# Substitutions in a minibinder against a Brucella/Ochrobactrum nucleotidyltransferase family protein

The target is a nucleotidyltransferase family protein from the Brucella/Ochrobactrum group.

Target sequence: MNLSLNARRAIRTWARHEPLVKEVWLFGSRAKGNARDDSDVDVAIRFNADDRDVVALFLNHGKQWQDKLCAETRMRVALAHLAGDEISPTHEAAIRDHGIRLYPQRDKP

Starting minibinder: SKMSAKGKDLLDWFQKIMDQYDNVEDFEAYLKTFKKAFKGDDSPEVKAMFKAAEAKLEELKKKKKQ

Folding the sequences together gives this model.
């Protein structure tokens, strides 16, 4: 993945303190490894909530989360929500195809 | 006065959420759930979001005709 250790750490520190956040995924060009330095950081959020509630939750929380992540990483973070294949089919497909889980952090083998 | 500063910020954010959709089928699926979530909400910001969503859908339908 094309994302600095400092940016990964900032994202994980943020997620750890957000009870509504279950998982954080990197997707897009940085997950594929072909991003330029100035590419957006495409980040998808899986919520600790029923998929039907995610649309409203992302509307109400997403801007604050994106602004904070932009500030903490010093990068252009573009947030997306994961709300299941019925509501967010394109983002769910992207995560299955090439998504890299940033949070929770995997244990090393 | 009709729409608060928070309402305007929310509408601006909603525009950015809609920008994540680039085809009719995916946006219609999102809108079905959005409409259910905000059914009966008469706030100025939600009314404006419905208007913006209809404009976005029209825009996407024009692209599909090309």
């Amino acid at each position: 993945m094309n994302l600095s250790l400092n940016a990964r750490r900032a994202i994980r520190t943020w997620a750890r303190h957000e009870p509504l956040v279950k998982e954080v995924w990197l997707f897009g060009s940085r997950a594929k490894g072909n991003a330029r330095d100035d590419s957006d950081v495409d980040v998808a959020i899986r919520f600790n909530a029923d998929d039907r509630d995610v649309v409203a939750l992302f509307l109400n929380h997403g801007k604050q989360w994106q602004d904070k992540l932009c500030a903490e990483t010093r990068m252009r973070v573009a947030l997306a929500h994961l709300a299941g294949d019925e509501i967010s089919p394109t983002h769910e497909a992207a995560i299955r195809d090439h998504g890299i889980r940033l949070y929770p952090q995997r244990d090393k083998p | 006065s009709k729409m608060s500063a928070k309402g305007k910020d929310l509408l601006d954010w909603f525009q950015k959420i809609m920008d994540q959709y680039d085809n009719v089928e995916d946006f219609e699926a999102y809108l079905k759930t959005f409409k259910k979530a905000f059914k009966g909400d008469d706030s100025p910001e939600v009314k404006a979001m419905f208007k913006a969503a209809e404009a976005k859908l029209e825009e996407l339908k024009k692209k599909k005709k090309q």

All structures and effects on binding described here are computed predictions, and none has been tested experimentally.

## Round 1: D9E

D9 sits in the binder's first helix and makes no consistent contact with the target. With D9E, the binder is predicted to bind better than the starting design.

E9 just reaches the target's K63. Glutamate keeps the negative charge and adds a methylene, which probably brings it closer to the positive lysine, although no salt bridge appears. This variant becomes the template, the best design so far and the base for further substitutions.

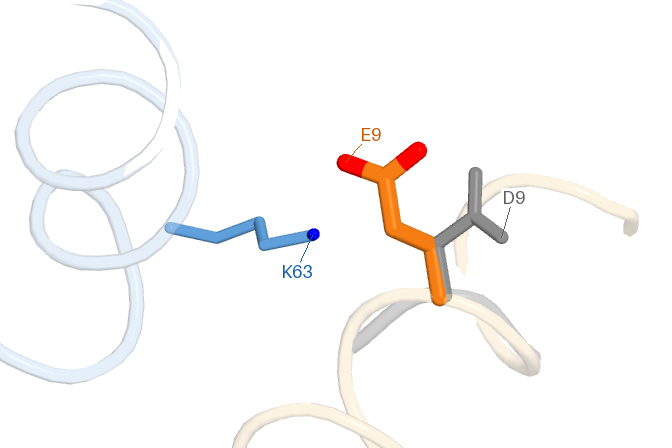
D9E beside the target's K63, with the old side chain in gray, the new one in orange and target residues in blue. Each close-up shows one of several predicted models, with close polar atoms joined by dashes; only those that persist from model to model count as bonds in the text.

## Round 2: Y30F

Y30, in the binder's second helix, rests against the target's V55 and H81. Comparing Y30F with the template on predicted binding, the template wins by a wide margin.

F30 keeps V55 but loses its packing against H81. The only chemical difference is the hydroxyl, so that group may suit the polar surroundings of the histidine, though the model shows no hydrogen bond from it. Y30 stays.

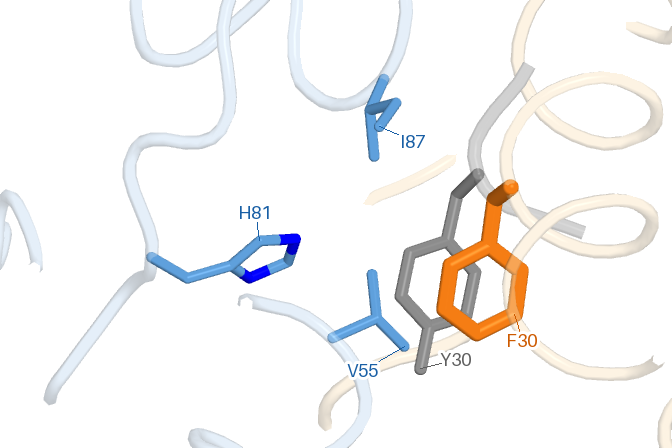
Y30F with the target's V55, H81 and I87.

## Round 3: I17F

Let's look at I17F, which replaces a first-helix residue that lies against the target's F58 and L59. It badly hurts predicted binding.

The variant has no reliable bound arrangement, so there are no new contacts to read. Both side chains are hydrophobic, which points to shape: a rigid ring may not fit where the branched isoleucine does. The template keeps I17.

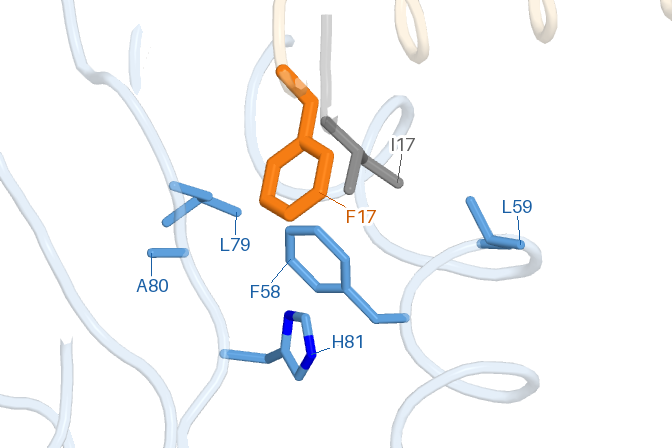
I17F with target residues F58, L59 and L79 to H81.

## Round 4: D26E and A29Y

In the binder's second helix, D26 hydrogen-bonds to the target's T90 and leans on P89, while A29 grazes the target's E86. Built into the template together, D26E and A29Y greatly weaken modeled binding.

The model cannot place this variant with confidence. A longer acid could disturb the T90 bond, or tyrosine could crowd the loop around E86, but the two effects cannot be separated. Neither substitution is kept.

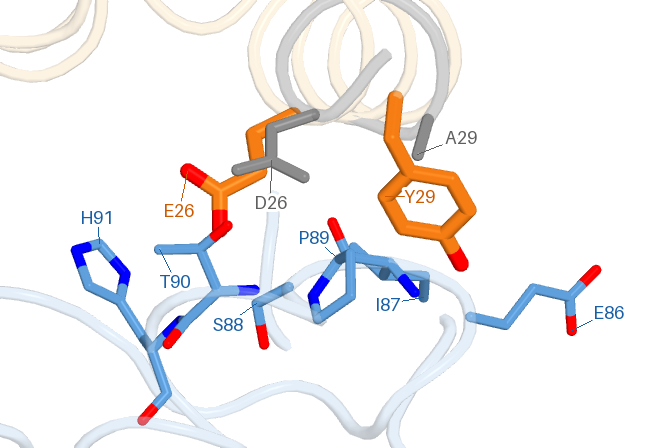
D26E and A29Y overlaid on the template's pose, near target residues E86 to H91.

## Round 5: E9Y

The binder's E9 makes light contact with the target's K63. With E9Y, the binder is expected to bind far worse than the template.

No dependable pose emerges. Tyrosine removes the negative charge near the lysine and adds a bulky ring. Either could matter, though such a light contact hardly explains so large a drop. E9 stays.

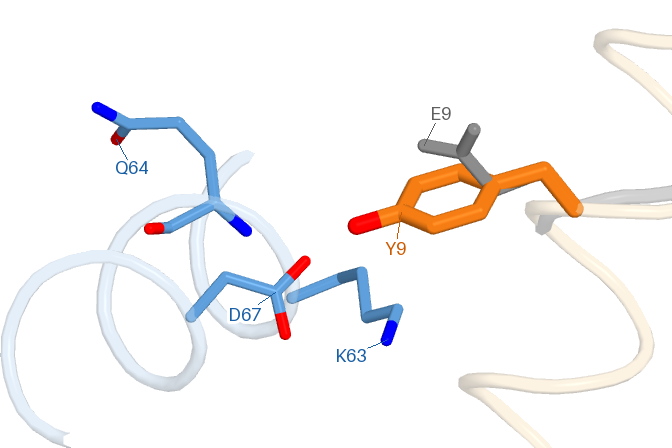
E9Y overlaid on the template's pose, beside the target's K63, Q64 and D67.

## Round 6: Y21W

Y21 sits in the loop after the binder's first helix and brushes the target's H81 and I87. Between Y21W and the template, predicted binding strongly favors the template.

W21 packs more firmly on H81 but no longer reaches I87. The larger indole may fit this corner poorly despite the closer contact with the histidine. The template retains Y21.

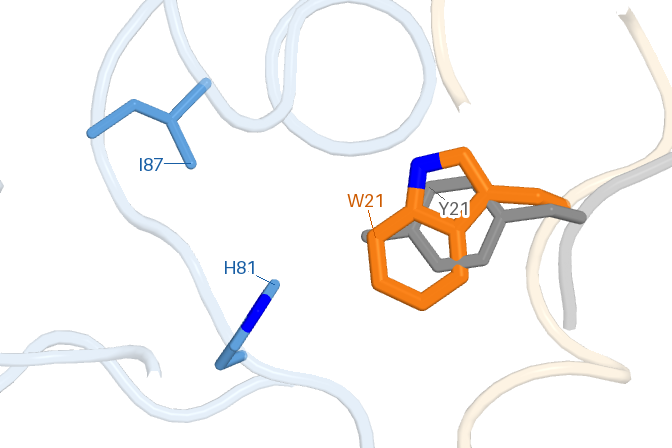
Y21W with the target's H81 and I87.

## Round 7: E9R

Now consider E9R, which reverses the charge of the binder residue at the edge of the target's K63. It is predicted to hurt binding severely.

The complex has no confident pose. Repulsion between arginine and lysine is a plausible cause. Both acids tried here fare much better than tyrosine or arginine, suggesting that this position prefers a modestly sized, negative side chain. E9 remains.

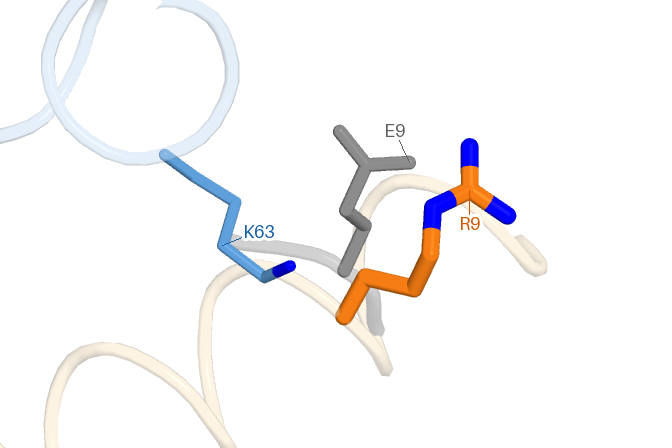
E9R next to the target's K63.

## Round 8: F14V

F14, in the binder's first helix, is one of several hydrophobic residues gathered around the target's L59. Introduced into the template, F14V sharply loosens computed binding.

The variant's position on the target is uncertain. Valine is much smaller and less comfortable in a helix, so it may leave a gap at L59 or unsettle the binder's own packing. F14 is retained.

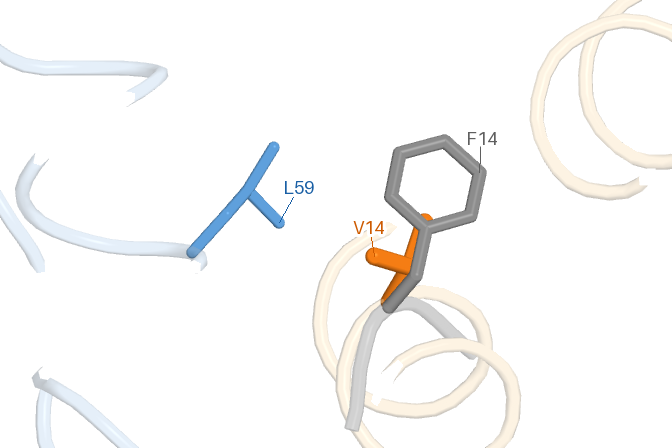
F14V beside the target's L59.

## Round 9: A29K and T33A

These positions are a turn apart in the binder's second helix. A29 skims the target's E86, and T33 contacts the target's V55 and I87. With A29K and T33A, the binder ends up with better predicted binding.

K29 lies along E86 and P89, while A33 keeps I87 and gives up V55. Lysine offers a long aliphatic stem and a positive charge near an acid, though no salt bridge is modeled. Alanine favors helices and removes a hydroxyl from a hydrophobic spot. Either substitution could supply the gain, and both enter the template.

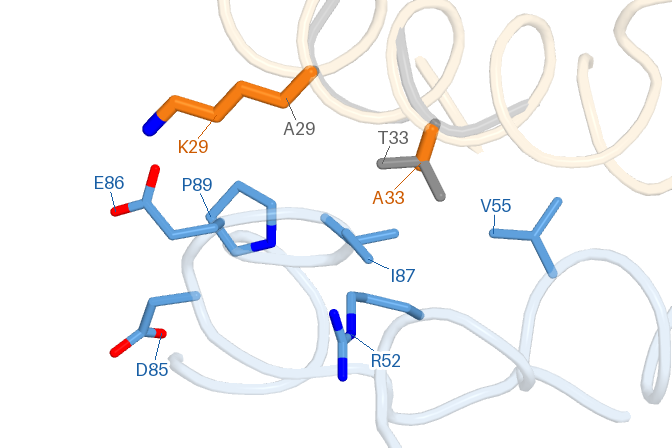
A29K and T33A with nearby target residues, including V55, E86, I87 and P89.

## Round 10: A37S

A37, farther along the binder's second helix, only just meets the target's A56. A37S against the template is roughly a tie in predicted binding.

S37 makes glancing contacts with the target's R52, V55 and A56, but no hydrogen bond. There seems to be room for a hydroxyl here without much benefit from it. The template keeps A37.

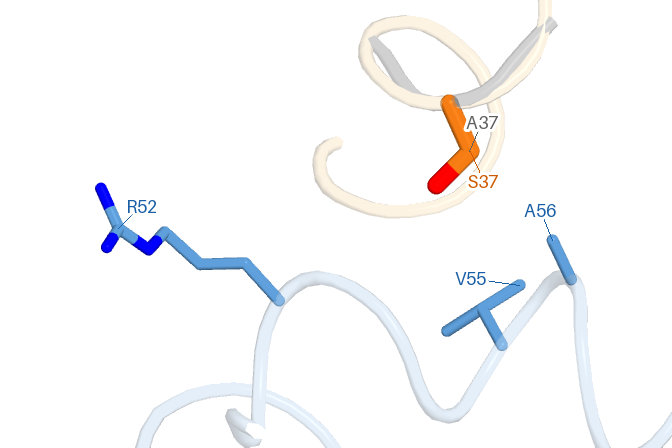
A37S with the target's R52, V55 and A56.

## Round 11: L10N

Take L10N, at a first-helix position where the binder's leucine packs against the target's L59. It hurts predicted binding.

N10 is left with only a faint contact to L59. A shorter, polar amide probably covers this hydrophobic side chain less well than leucine does. L10 stays.

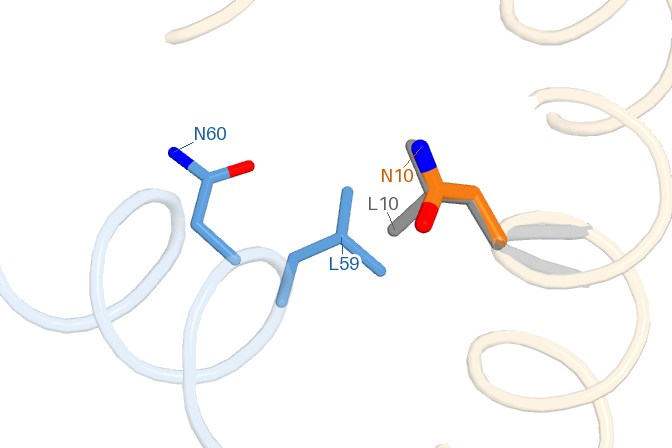
L10N near the target's L59 and N60.

## Round 12: F14P and Y30W

The binder's F14 contacts the target's L59, and its Y30 contacts V55 and H81. Engineered into the template, F14P and Y30W greatly loosen modeled binding.

P14 still touches L59, and W30 keeps V55 while forming a hydrogen bond to H81. Elsewhere, the binder's F34 gains contact with L59, but its L10 and M49 lose theirs, and K29 leaves the target's P89. Proline inside a helix is a natural suspect for this rearrangement, but the tryptophan could also contribute. The pair is dropped.

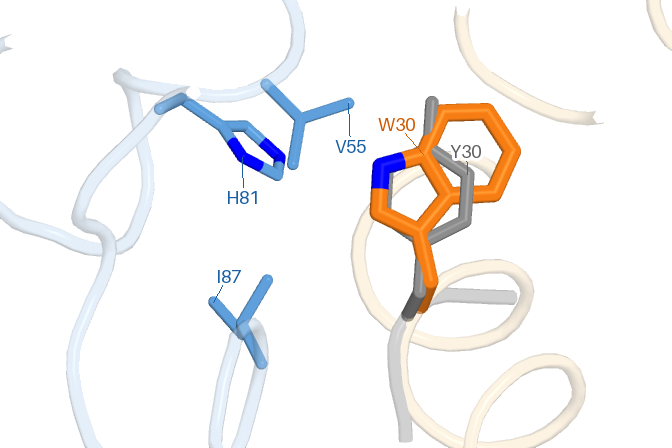
The Y30W substitution with the target's V55, H81 and I87.

## Round 13: D26E and F34L

In the binder's second helix, D26 touches the target's P89 and hydrogen-bonds to T90, while F34 rests on the target's V55. With D26E and F34L, the binder is expected to bind worse.

E26 keeps both contacts and adds a hydrogen bond to the T90 backbone, and L34 still meets V55. However, the binder's K29 loses P89. The longer acid may displace that lysine, or leucine may fill less space than phenylalanine. Either way, an added hydrogen bond does not guarantee a better design. The template is unchanged.

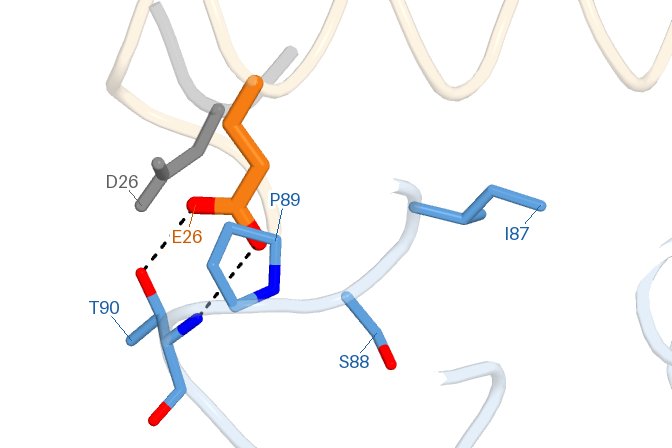
The D26E substitution beside target residues I87 to T90.

## Round 14: F38Y

The binder's F38, in the second helix, covers the target's A56 and L59. In predicted binding, F38Y and the template come out about even.

Y38 contacts the same residues. The ring probably does the work, and the hydroxyl is accommodated without finding a partner on the target. F38 stays.

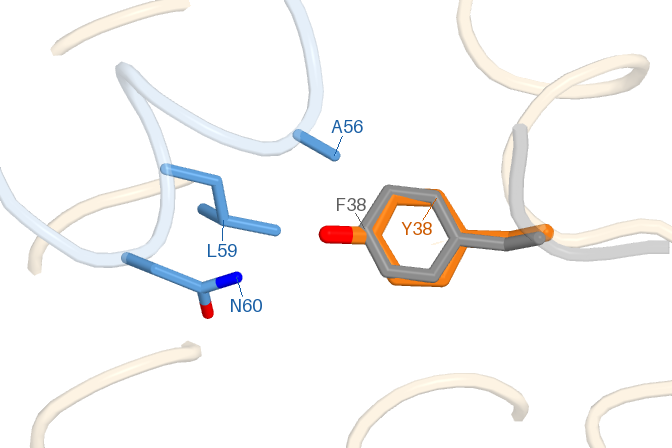
F38Y with the target's A56, L59 and N60.

## Round 15: I17H

Let's turn to I17H, where the binder's isoleucine sits against the target's F58 and L59. It does heavy damage to predicted binding.

H17 keeps only F58, and the binder shifts. Its L10 and W13 come off L59, W13 loses its hydrogen bond to the F58 backbone, and Y30 and A33 move onto L59. Since both a polar ring and a nonpolar one fare poorly here, the site probably wants a compact aliphatic shape. I17 is kept.

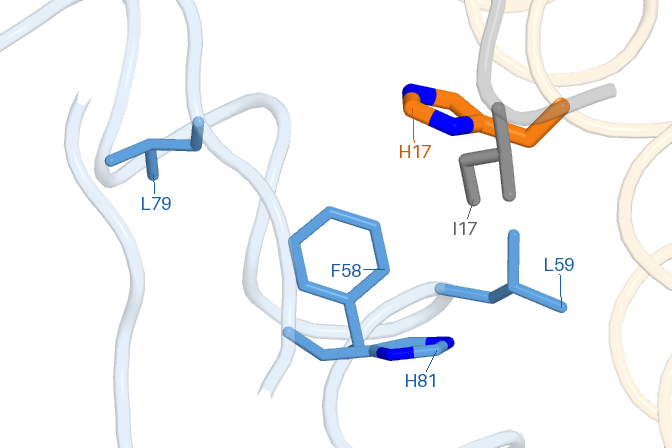
I17H with the target's F58, L59, L79 and H81.

## Round 16: Y21H

The binder's loop residue Y21 lightly touches the target's H81, I87 and S88. Placed in the template, Y21H greatly weakens computed binding.

The model finds no trustworthy pose. With both a larger and a smaller ring faring badly, tyrosine may be a particularly good fit or may support the binder's loop. Its light target contacts alone do not explain this sensitivity. Y21 remains.

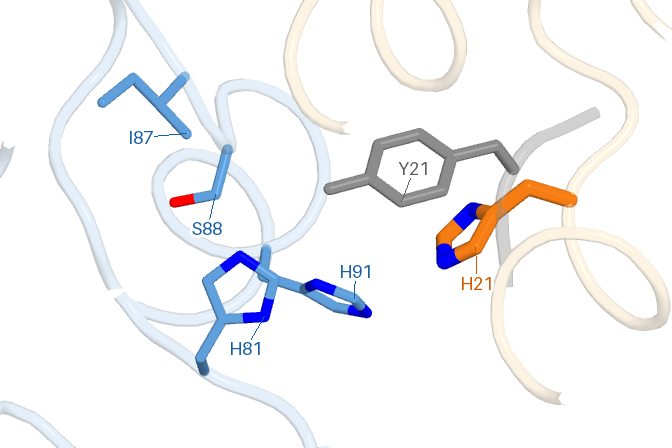
Y21H overlaid on the template's pose, with the target's H81, I87, S88 and H91.

## Round 17: Q20R

Q20, at the end of the binder's first helix, hydrogen-bonds to the backbone of the target's L79 and contacts A80 and H91. With Q20R, the binder is predicted to bind better.

R20 forms a salt bridge with the target's D42 and hydrogen-bonds to the backbones of both A78 and L79. It keeps A80 but gives up H91, and the binder's D26 loses its contact with P89. Arginine's reach, charge and hydrogen-bond donors appear well matched to an acid beside accessible strand backbone. Q20R joins the template.

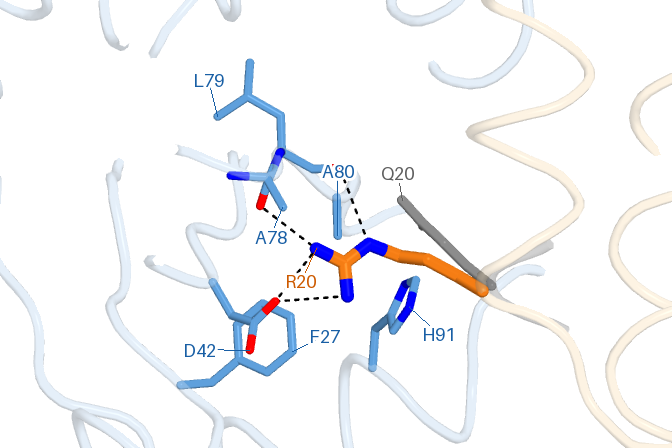
Q20R with surrounding target residues, including D42, A78, L79, A80 and H91.

## Round 18: I17F and A37S

The binder's I17 packs against the target's F58 and L59, while its A37 grazes A56. Setting I17F with A37S against the template, predicted binding heavily favors the template.

No reliable pose results. On earlier templates, A37S alone was about neutral and I17F alone was very damaging, so the phenylalanine is the likely cause. Neither is carried forward.

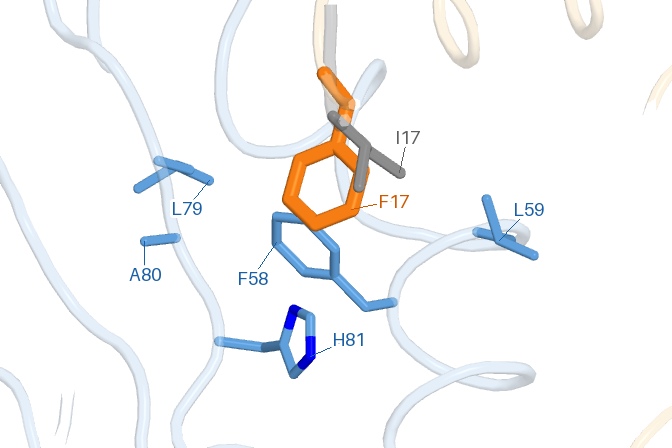
The I17F substitution with target residues F58, L59 and L79 to H81.

## Round 19: L10N and Y30F

Consider L10N with Y30F, replacing the binder's leucine at the target's L59 and its tyrosine at V55 and H81. The pair hurts predicted binding severely.

N10 scarcely reaches L59, and the binder's E9 comes close to the target's D67, bringing like charges together. F30 contacts both V55 and H81 this time, so lost histidine packing may not be the whole story for Y30F. Each substitution was harmful alone, and both probably contribute. The template stands.

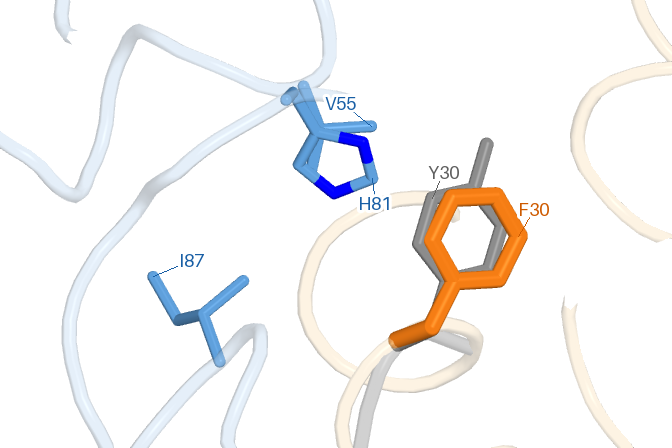
The Y30F substitution with the target's V55, H81 and I87.

## The resulting design

The best design overall is the template from round 17, carrying D9E, Q20R, A29K and T33A. It is predicted to bind far better than the starting minibinder, and its interface is modeled with confidence.

Final sequence: SKMSAKGKELLDWFQKIMDRYDNVEDFEKYLKAFKKAFKGDDSPEVKAMFKAAEAKLEELKKKKKQ

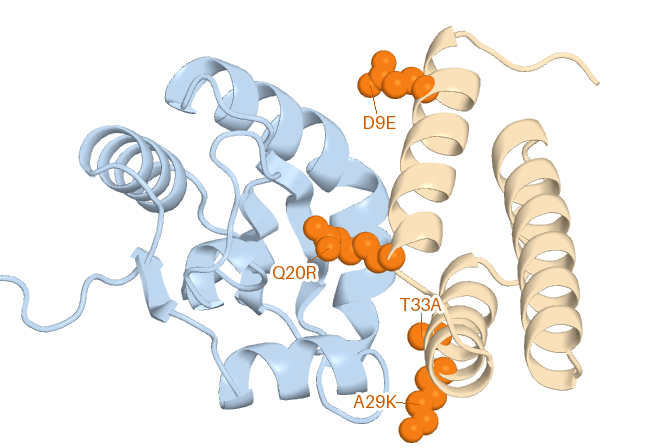
The final complex, with the target in pale blue, the binder in pale orange and side chains that differ from the start as orange spheres.

## What this target wants from a binder

The predictions favor hydrophobic cover over the target helix bearing V55, A56, F58 and L59. The binder's L10, W13, F14, I17, F38 and M49 converge on L59, while Y30 and F34 cover V55. W13 also hydrogen-bonds to the F58 backbone and extends to G62, K63 and Q66, though neither W13 nor M49 was varied. The preferred choices are leucine at 10, a large hydrophobic residue at 14 and isoleucine at 17. Tyrosine is favored at both 21 and 30, near the target's H81.

Around that patch, the models favor charges that complement the target: glutamate at binder position 9 near K63, and arginine at 20 reaching D42 and the A78–L79 backbone. Lysine at 29 with alanine at 33 suits the stretch from E86 to P89, but is supported only as a pair. Aspartate at 26 supplies the hydrogen bond to T90, and glutamate there was tried only in pairs that fared worse. Serine at 37 and tyrosine at 38 are tolerated without a clear gain.

The predictions argue against arginine or tyrosine at binder position 9, a polar residue at 10, valine or probably proline at 14, and rings at 17. They also discourage exchanging either tyrosine at 21 or 30 for another aromatic residue, however conservative that looks in the sequence.